# Side-chain replacements in a minibinder against the acetolactate synthase small subunit

Target, acetolactate synthase small subunit: MSNGTPTHTLSVLVEDKPGVLARVSSLFSRRGFNIQSLAVGATEQKDMSRMTIVVSVEDSPLEQITKQLNKLINVIKIVEQEEDNSVSRELALIKVRADATTRGQIIEAVNLFRAKVVDVSTESLTIEATGTPEKLEALLRVLEPYGIREIAQSGVVSVSRGPRGIGAAK

Starting binder, 83 residues: SAEREARAERFRDVFEEGMVRIASRERELGLRLPMKELFPRLLPLAKRHSRGEDGLEDRARALFAEYERRVEEAAREAERRRQ

Co-folded model of the target and the binder:
């Protein structure tokens, strides 16, 4: 049986105070959970930050972590983002090996994925891509045979669909 | 032109959807086939389609379907060898 540990996406709204990120991450670290993706950024509200955390964990331990996160003084709101009711995106910068014989094919693939070449050298191309995790996985699958030299990903950001924001009551 | 742009966008949709489906299926089944069986056959279709040739969206879908069947057959063969 392959490892089928589910992944969960959490949006965590926090007050932007010193040490908040460290406190949030410590809860995951102390439990030995593998954070697969972490993105943190400002919001439309002054002095608030939003974290998107993707973690591999079973449902019961997730409830425990969520309860403990809610007890942190600077955590305002936690929402689990459901796949069917959220929009999720990530940015990737991908450096791929390229030479005179392969560069054209790579550029054509990049264009078909609606990605962009953002740097060109005699031995490589750097690709900027944004999209769902599934789109980025597919792009990497196409680029892999050419030789991926490095990948830098921003982490997933996720919001719920519909008109309500994370900070809305109830 | 607007028509030419719209045609190019439709092909990009077919291409992206097909590649996403293939990557997902390979992940589910725990194996990957060489991309040389698929990708070099797809790229010329994109160019011919942008020039106005008909039927190439359906041909691209057929190539993705053929590749998916090969992935599934390879997975069944791998499972039989494990037994």
């Amino acid at each position: 049986m392959s490892n089928g540990t589910p992944t969960h996406t959490l949006s965590v709204l926090v007050e932007d105070k010193p040490g908040v990120l460290a406190r949030v991450s410590s809860l995951f670290s102390r439990r030995g959970f593998n954070i697969q993706s972490l993105a943190v950024g400002a919001t439309e509200q002054k002095d608030m930050s939003r974290m998107t955390i993707v973690v591999s964990v079973e449902d019961s331990p997730l409830e425990q972590i969520t309860k403990q996160l809610n007890k942190l003084i600077n955590v305002i709101k936690i929402v689990e983002q459901e796949e069917d009711n959220s929009v999720s995106r990530e940015l990737a910068l991908i450096k791929v090996r390229a030479d005179a014989t392969t560069r054209g094919q790579i550029i054509e693939a990049v264009n078909l994925f609606r990605a962009k070449v953002v740097d060109v050298s005699t031995e490589s191309l750097t690709i900027e891509a944004t999209g769902t995790p599934e789109k980025l996985e597919a792009l990497l699958r196409v680029l892999e045979p050419y030789g991926i030299r490095e990948i830098a990903q921003s982490g997933v950001v996720s919001v719920s669909r519909g008109p309500r924001g994370i900070g809305a009551a109830k | 032109s607007a028509e030419r742009e719209a045609r190019a966008e439709r092909f990009r949709d077919v291409f992206e959807e097909g590649m996403v489906r293939i990557a997902s299926r390979e992940r589910e089944l725990g194996l990957r086939l060489p991309m040389k069986e698929l990708f070099p056959r797809l790229l010329p279709l994109a160019k011919r389609h942008s020039r106005g040739e008909d039927g190439l969206e359906d041909r691209a879908r057929a190539l993705f379907a053929e590749y998916e069947r090969r992935v599934e057959e390879a997975a069944r063969e791998a499972e039989r060898r494990r037994q």

The site was a largely helical surface, with a hydrophobic patch (A109, L112, F113, A138, V142) bordered by charged residues, including R114 in a loop and R141. The binder met it with its first two helices and the loop between them. All structures and outcomes here were computed, and remain plausible predictions untested by experiment.

Each mutant was built on and compared with the template, the best design at that point. Numbered positions belong to the binder, and names such as R114 to the target.

## 1. Positions 9 to 43 region: 11, 16, 20 and 43

The replacements were F to I at position 11, E to R at 16, V to Y at 20 and L to E at 43. The originals touched, respectively, L112; R114 and K135; E134; and Q105 and E108. Predicted affinity fell sharply. No reliable binding mode emerged, though arginine near R114 and glutamate near E108 may have been repelled.

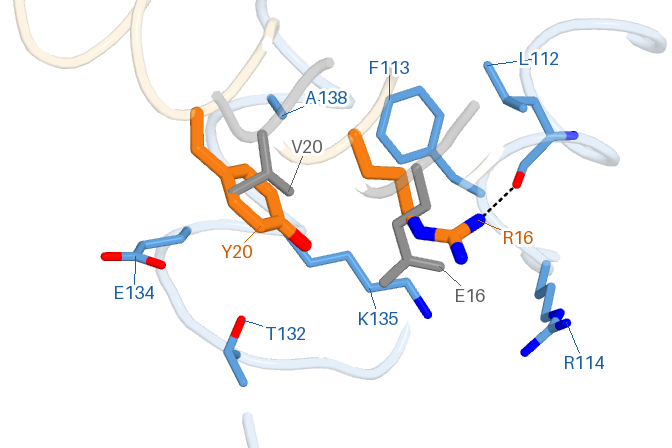
V to Y at 20 and E to R at 16 near R114, E134 and K135, with old side chains gray, new ones orange and target residues blue. Each close-up shows one of several predicted models, with close polar atoms joined by dashes; the text goes by what most predictions agree on, which may be fewer bonds.

## 2. Positions 9, 32, 33 and 39

This mutant combined E to I at position 9, R to K at 32, L to R at 33 and F to M at 39. Positions 9 and 32 had formed salt bridges with R114 and E144, 33 a backbone hydrogen bond with R141, and 39 hydrophobic contacts with A109 and V142. The modelled interaction got much weaker. Methionine preserved the packing, but isoleucine only grazed R114 and the altered loop residues disengaged, suggesting that polar anchors mattered.

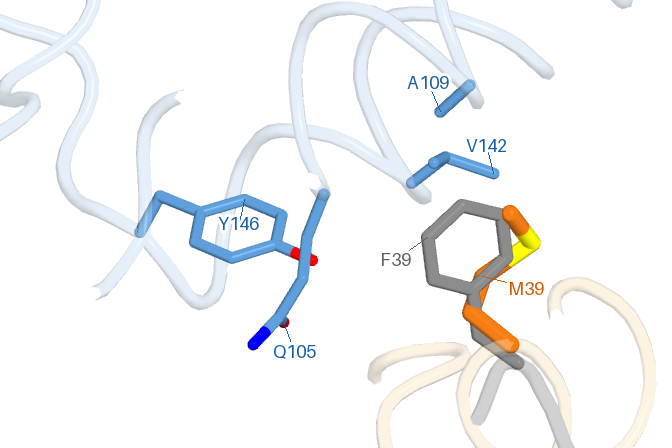
F to M at 39, beside A109 and V142.

## 3. Positions 12, 16, 32 and 35

The changes were R to D at position 12, E to Q at 16, R to Q at 32 and M to E at 35. Previously, 12 contacted N111, L112 and R114, 16 paired with R114, and 32 and 35 lay against R141. The mutant came out far behind in the prediction. Aspartate paired with R114 and glutamine 16 bonded to the L112 backbone, but position 9 lost its salt bridge, and packing on A109 and A138 disappeared. These losses may have outweighed the gains.

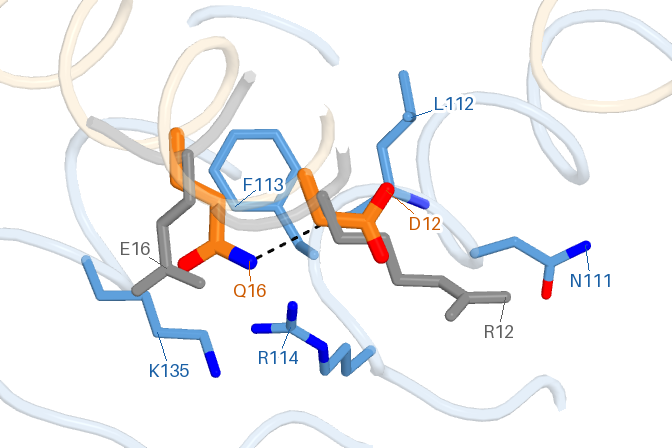
E to Q at 16 and R to D at 12, near L112 and R114.

## 4. Positions 12, 13, 35 and 46

R to E at position 12 accompanied D to Q at 13, M to Q at 35 and A to N at 46. The first two had contacted R114, methionine had met R141, and alanine had scarcely reached L112. Predicted affinity decreased. Asparagine settled against L112, but positions 9 and 13 no longer paired with R114 and glutamine 35 only brushed R141, plausibly loosening both ends of the interface.

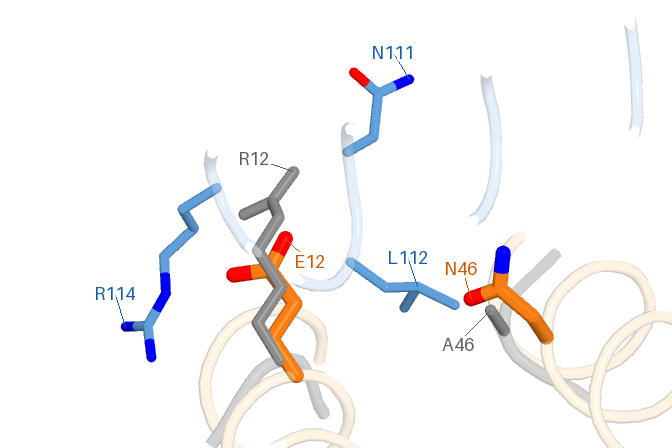
R to E at 12 and A to N at 46, around L112.

## 5. Positions 39 and 47

F to L at position 39 was paired with K to R at 47. Phenylalanine had rested on A109 and V142, while lysine had no lasting partner. Predicted affinity increased, and this mutant became the template. Leucine lay against V142 and Y146, and arginine formed a salt bridge with E108. A better hydrophobic fit, the new charge pair or both could have been responsible.

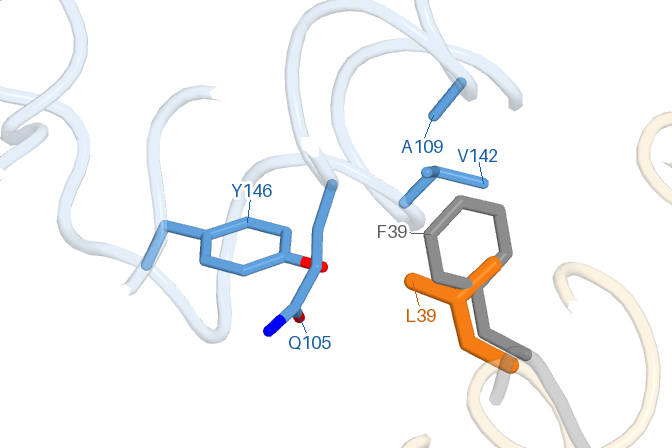
F to L at 39, among A109, V142 and Y146.

## 6. Positions 12, 13, 46 and 47

The replacements were R to Y at position 12, D to Y at 13, A to Y at 46 and R to H at 47. In the template, 12 and 46 touched L112, while 13 and 47 formed salt bridges with R114 and E108. The set was predicted to be very harmful. The L112 contacts survived, but tyrosine 13 found no partner and histidine only hydrogen-bonded to E108, pointing to lost charge pairing.

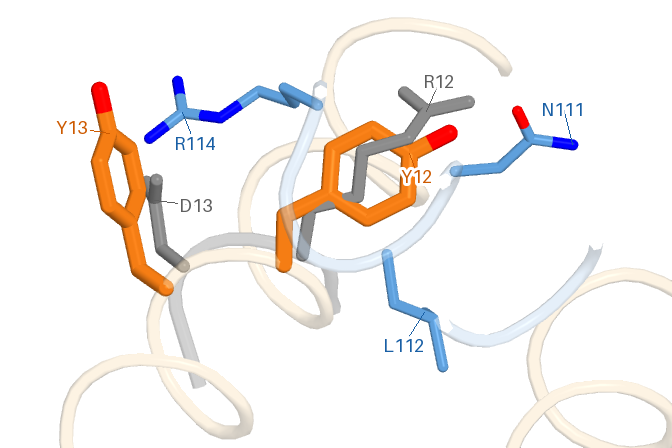
R to Y at 12 and D to Y at 13, near L112 and R114.

## 7. Positions 9, 11, 16 and 32

This mutant carried E to M at position 9, F to K at 11, E to L at 16 and R to Q at 32. The glutamates had paired with R114 and the arginine with E144, while phenylalanine covered L112. Predicted affinity dropped steeply. The binder could not be placed with confidence, perhaps because complementary charges were removed and a lysine faced hydrophobic surface.

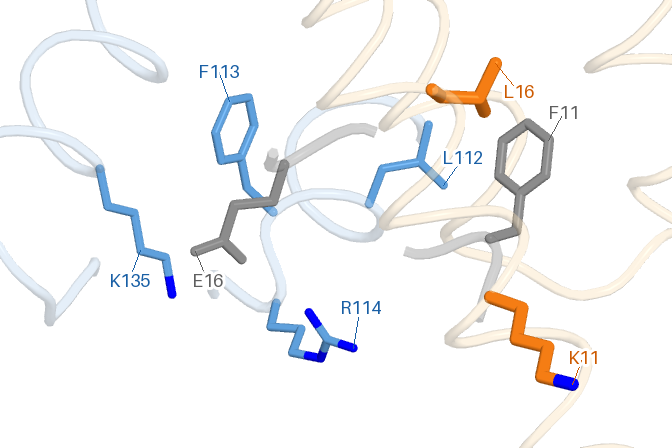
E to L at 16 and F to K at 11, overlaid on the template's pose near L112 and R114.

## 8. Positions 16, 39, 47 and 67

The changes were E to D at position 16, L to D at 39, R to H at 47 and, in the third helix, Y to W at 67. The originals contacted, respectively, F113, R114 and K135; V142 and Y146; E108; and R141. The modelled interaction weakened greatly. No dependable arrangement was found, and burying aspartate 39 against hydrophobic residues was one possible cause.

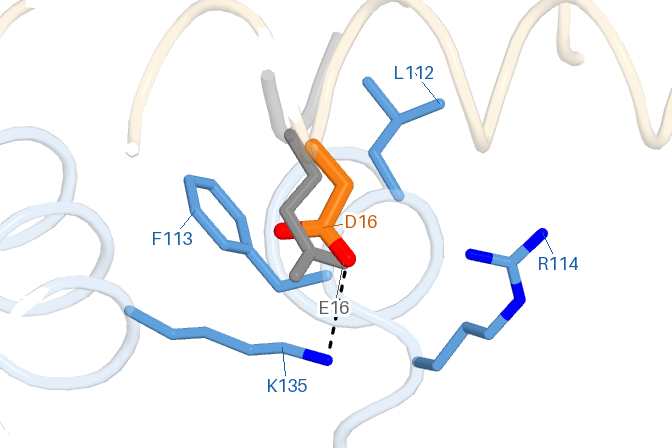
E to D at 16, near F113, R114 and K135.

## 9. Positions 16 and 73

E to Q at position 16 came with E to A at 73. The former had touched F113 and K135 and paired with R114; the latter, in the third helix, had no stable target contact. The pair was predicted to be harmless but no real help, so the template stayed. Glutamine retained only the F113 contact, suggesting that this salt bridge was dispensable.

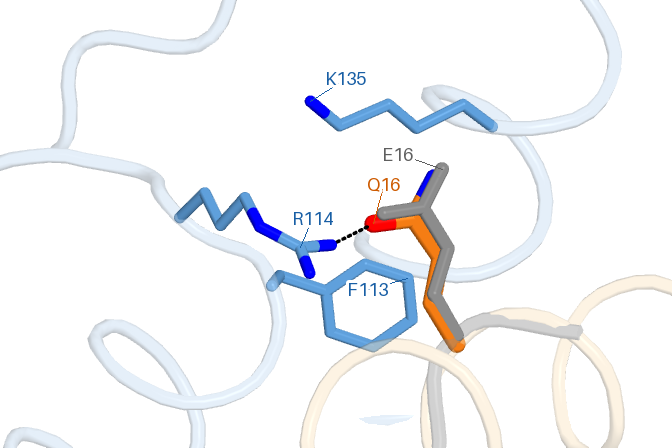
E to Q at 16, beside F113 and R114.

## 10. Positions 13, 26, 35 and 43

This mutant combined D to E at position 13, E to L at 26, M to F at 35 and L to I at 43. The acids had paired with R114 and R141, methionine had touched R141 and P145, and leucine Q105 and E108. It came out behind in the prediction. Positions 26 and 35 packed against R141, but the salt bridges from 13 and 26 vanished and isoleucine missed Q105, any of which might have been costly.

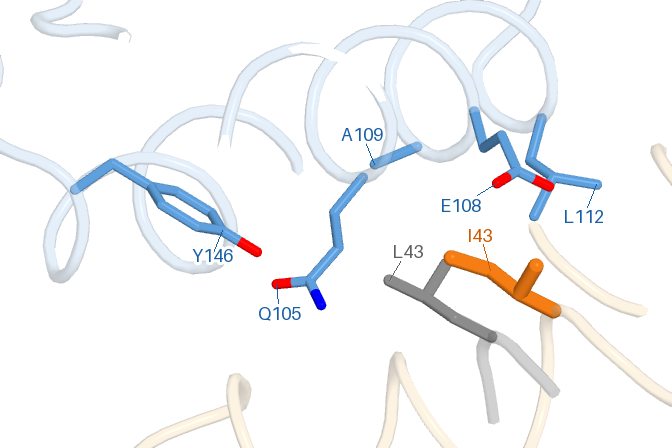
L to I at 43, near Q105 and E108.

## 11. Positions 9, 11, 33 and 47

The replacements were E to N at position 9, F to N at 11, L to I at 33 and R to N at 47. Their former partners were R114, L112, R141 and E108, respectively. A large fall in predicted affinity followed. Hydrogen bonding remained at 9, 33 and 47, but apparently could not make up for the lost salt bridges and reduced packing on the hydrophobic patch.

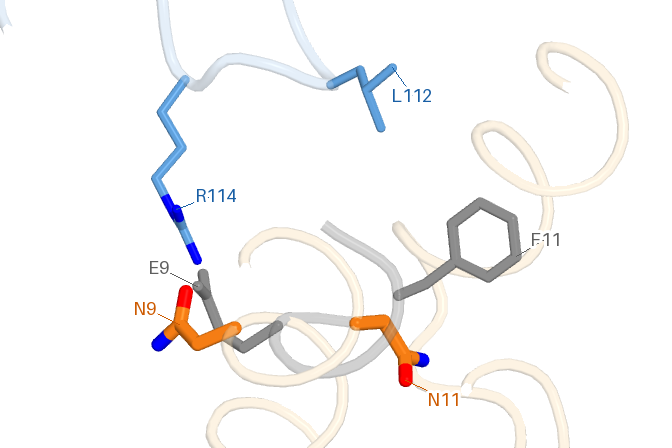
E to N at 9 and F to N at 11, with L112 and R114.

## 12. Positions 15 and 20

F to Y at position 15 was joined by V to Y at 20. Phenylalanine had covered L112 and F113, and valine E134 and A138. The prediction put this mutant far behind. Tyrosine 15 kept its partners, but tyrosine 20 had none, and the binder shifted. The larger side chains may not have fitted this closely packed face.

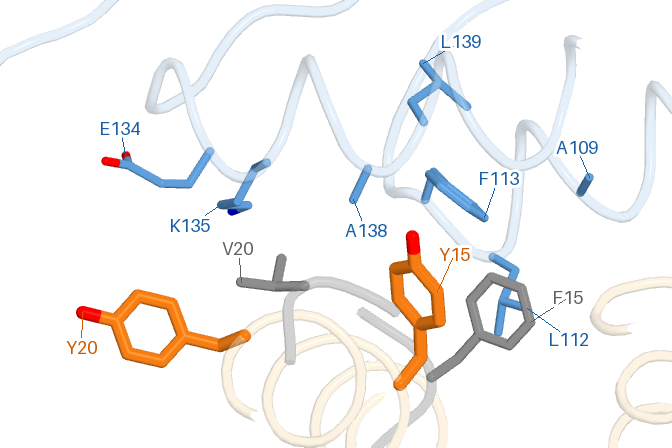
F to Y at 15 and V to Y at 20, near F113, E134 and A138.

## 13. Positions 12 and 33

The changes were R to L at position 12, which lay against L112 and R114, and L to N at 33, whose backbone bonded to R141. The modelled interaction got weaker. Leucine kept the packing and gained a backbone bond to R114, but position 9 lost its own, and the loop's bond to R141 moved to position 31. The rearranged contacts were presumably less favorable.

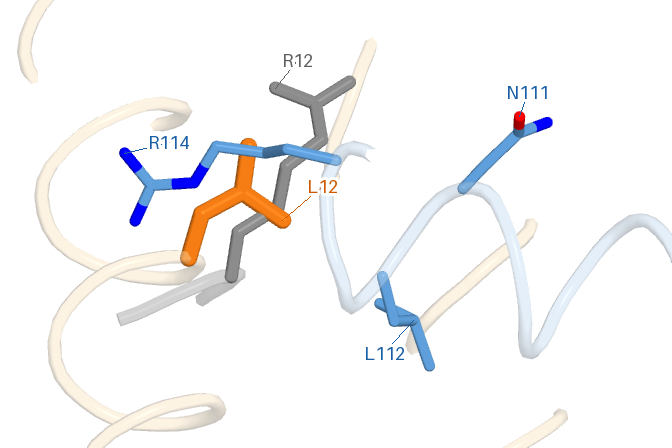
R to L at 12, beside N111, L112 and R114.

## 14. Positions 9 and 43

E to W at position 9 was combined with L to T at 43. Glutamate had paired with R114, and leucine had rested on Q105 and E108. Predicted affinity decreased greatly. Tryptophan lay against R114 and kept the backbone bond without the salt bridge, while the shorter threonine hardly reached E108. Either loss could have contributed.

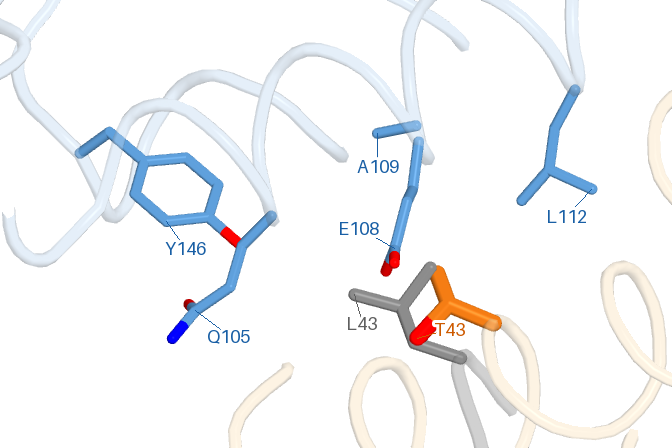
L to T at 43, near Q105 and E108.

## 15. Positions 9, 16, 36 and 40

The replacements were E to D at position 9, E to Q at 16, K to Q at 36 and P to L at 40. Both glutamates had paired with R114, while the others lacked steady partners. Predicted affinity rose, and the mutant became the template. Aspartate preserved the R114 interactions, and glutamine 16 hydrogen-bonded to the backbone of L112 and F113. Glutamine 36 reached P145 and leucine 40 reached Q105, so broader packing may have helped, although no replacement was tested alone.

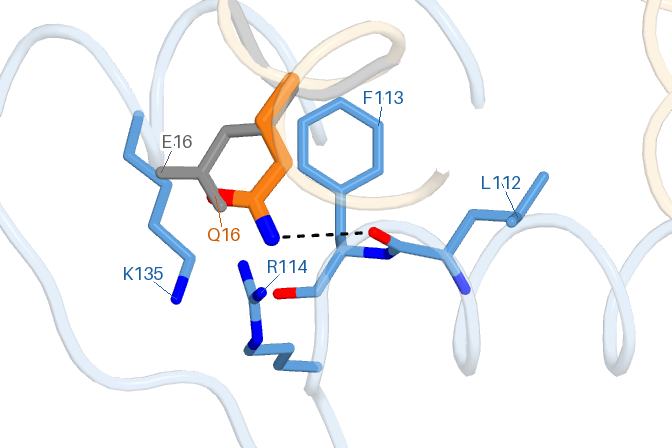
E to Q at 16, beside L112, F113 and R114.

## The resulting design

Mutant 15, which also carried the replacements of mutant 5, was the best overall and came out far ahead of the starting binder in the prediction, with a confidently modelled interface.

Final sequence: SAEREARADRFRDVFQEGMVRIASRERELGLRLPMQELLLRLLPLARRHSRGEDGLEDRARALFAEYERRVEEAAREAERRRQ

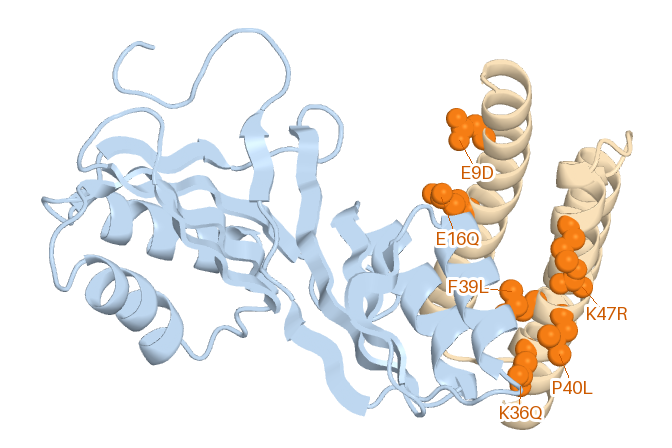
The final complex, with the target pale blue, the binder pale orange and side chains that differ from the start as orange spheres.

## What the target wants from a binder

The predictions favored a hydrophobic center held between charged anchors, though mostly on the evidence of combined replacements. On the first helix, phenylalanines at 11 and 15 and methionine at 19 covered L112, F113 and V142, with compact residues at 20 and 23. An acid at 9 and aspartate at 13 suited R114, whereas 16 could be glutamine. At the other end, glutamate 26 and the backbone of 33 held R141, and arginines at 27 and 32 paired with E137 and E144.

On the second helix, the predictions favored methionine at 35, glutamine at 36, leucines at 39, 40 and 43, and arginine at 47 facing E108. They disfavored combinations that removed the acid at 9, replaced the arginine at 12, put tyrosine at 20, or introduced polar or charged side chains at 11, 35, 39 or 43.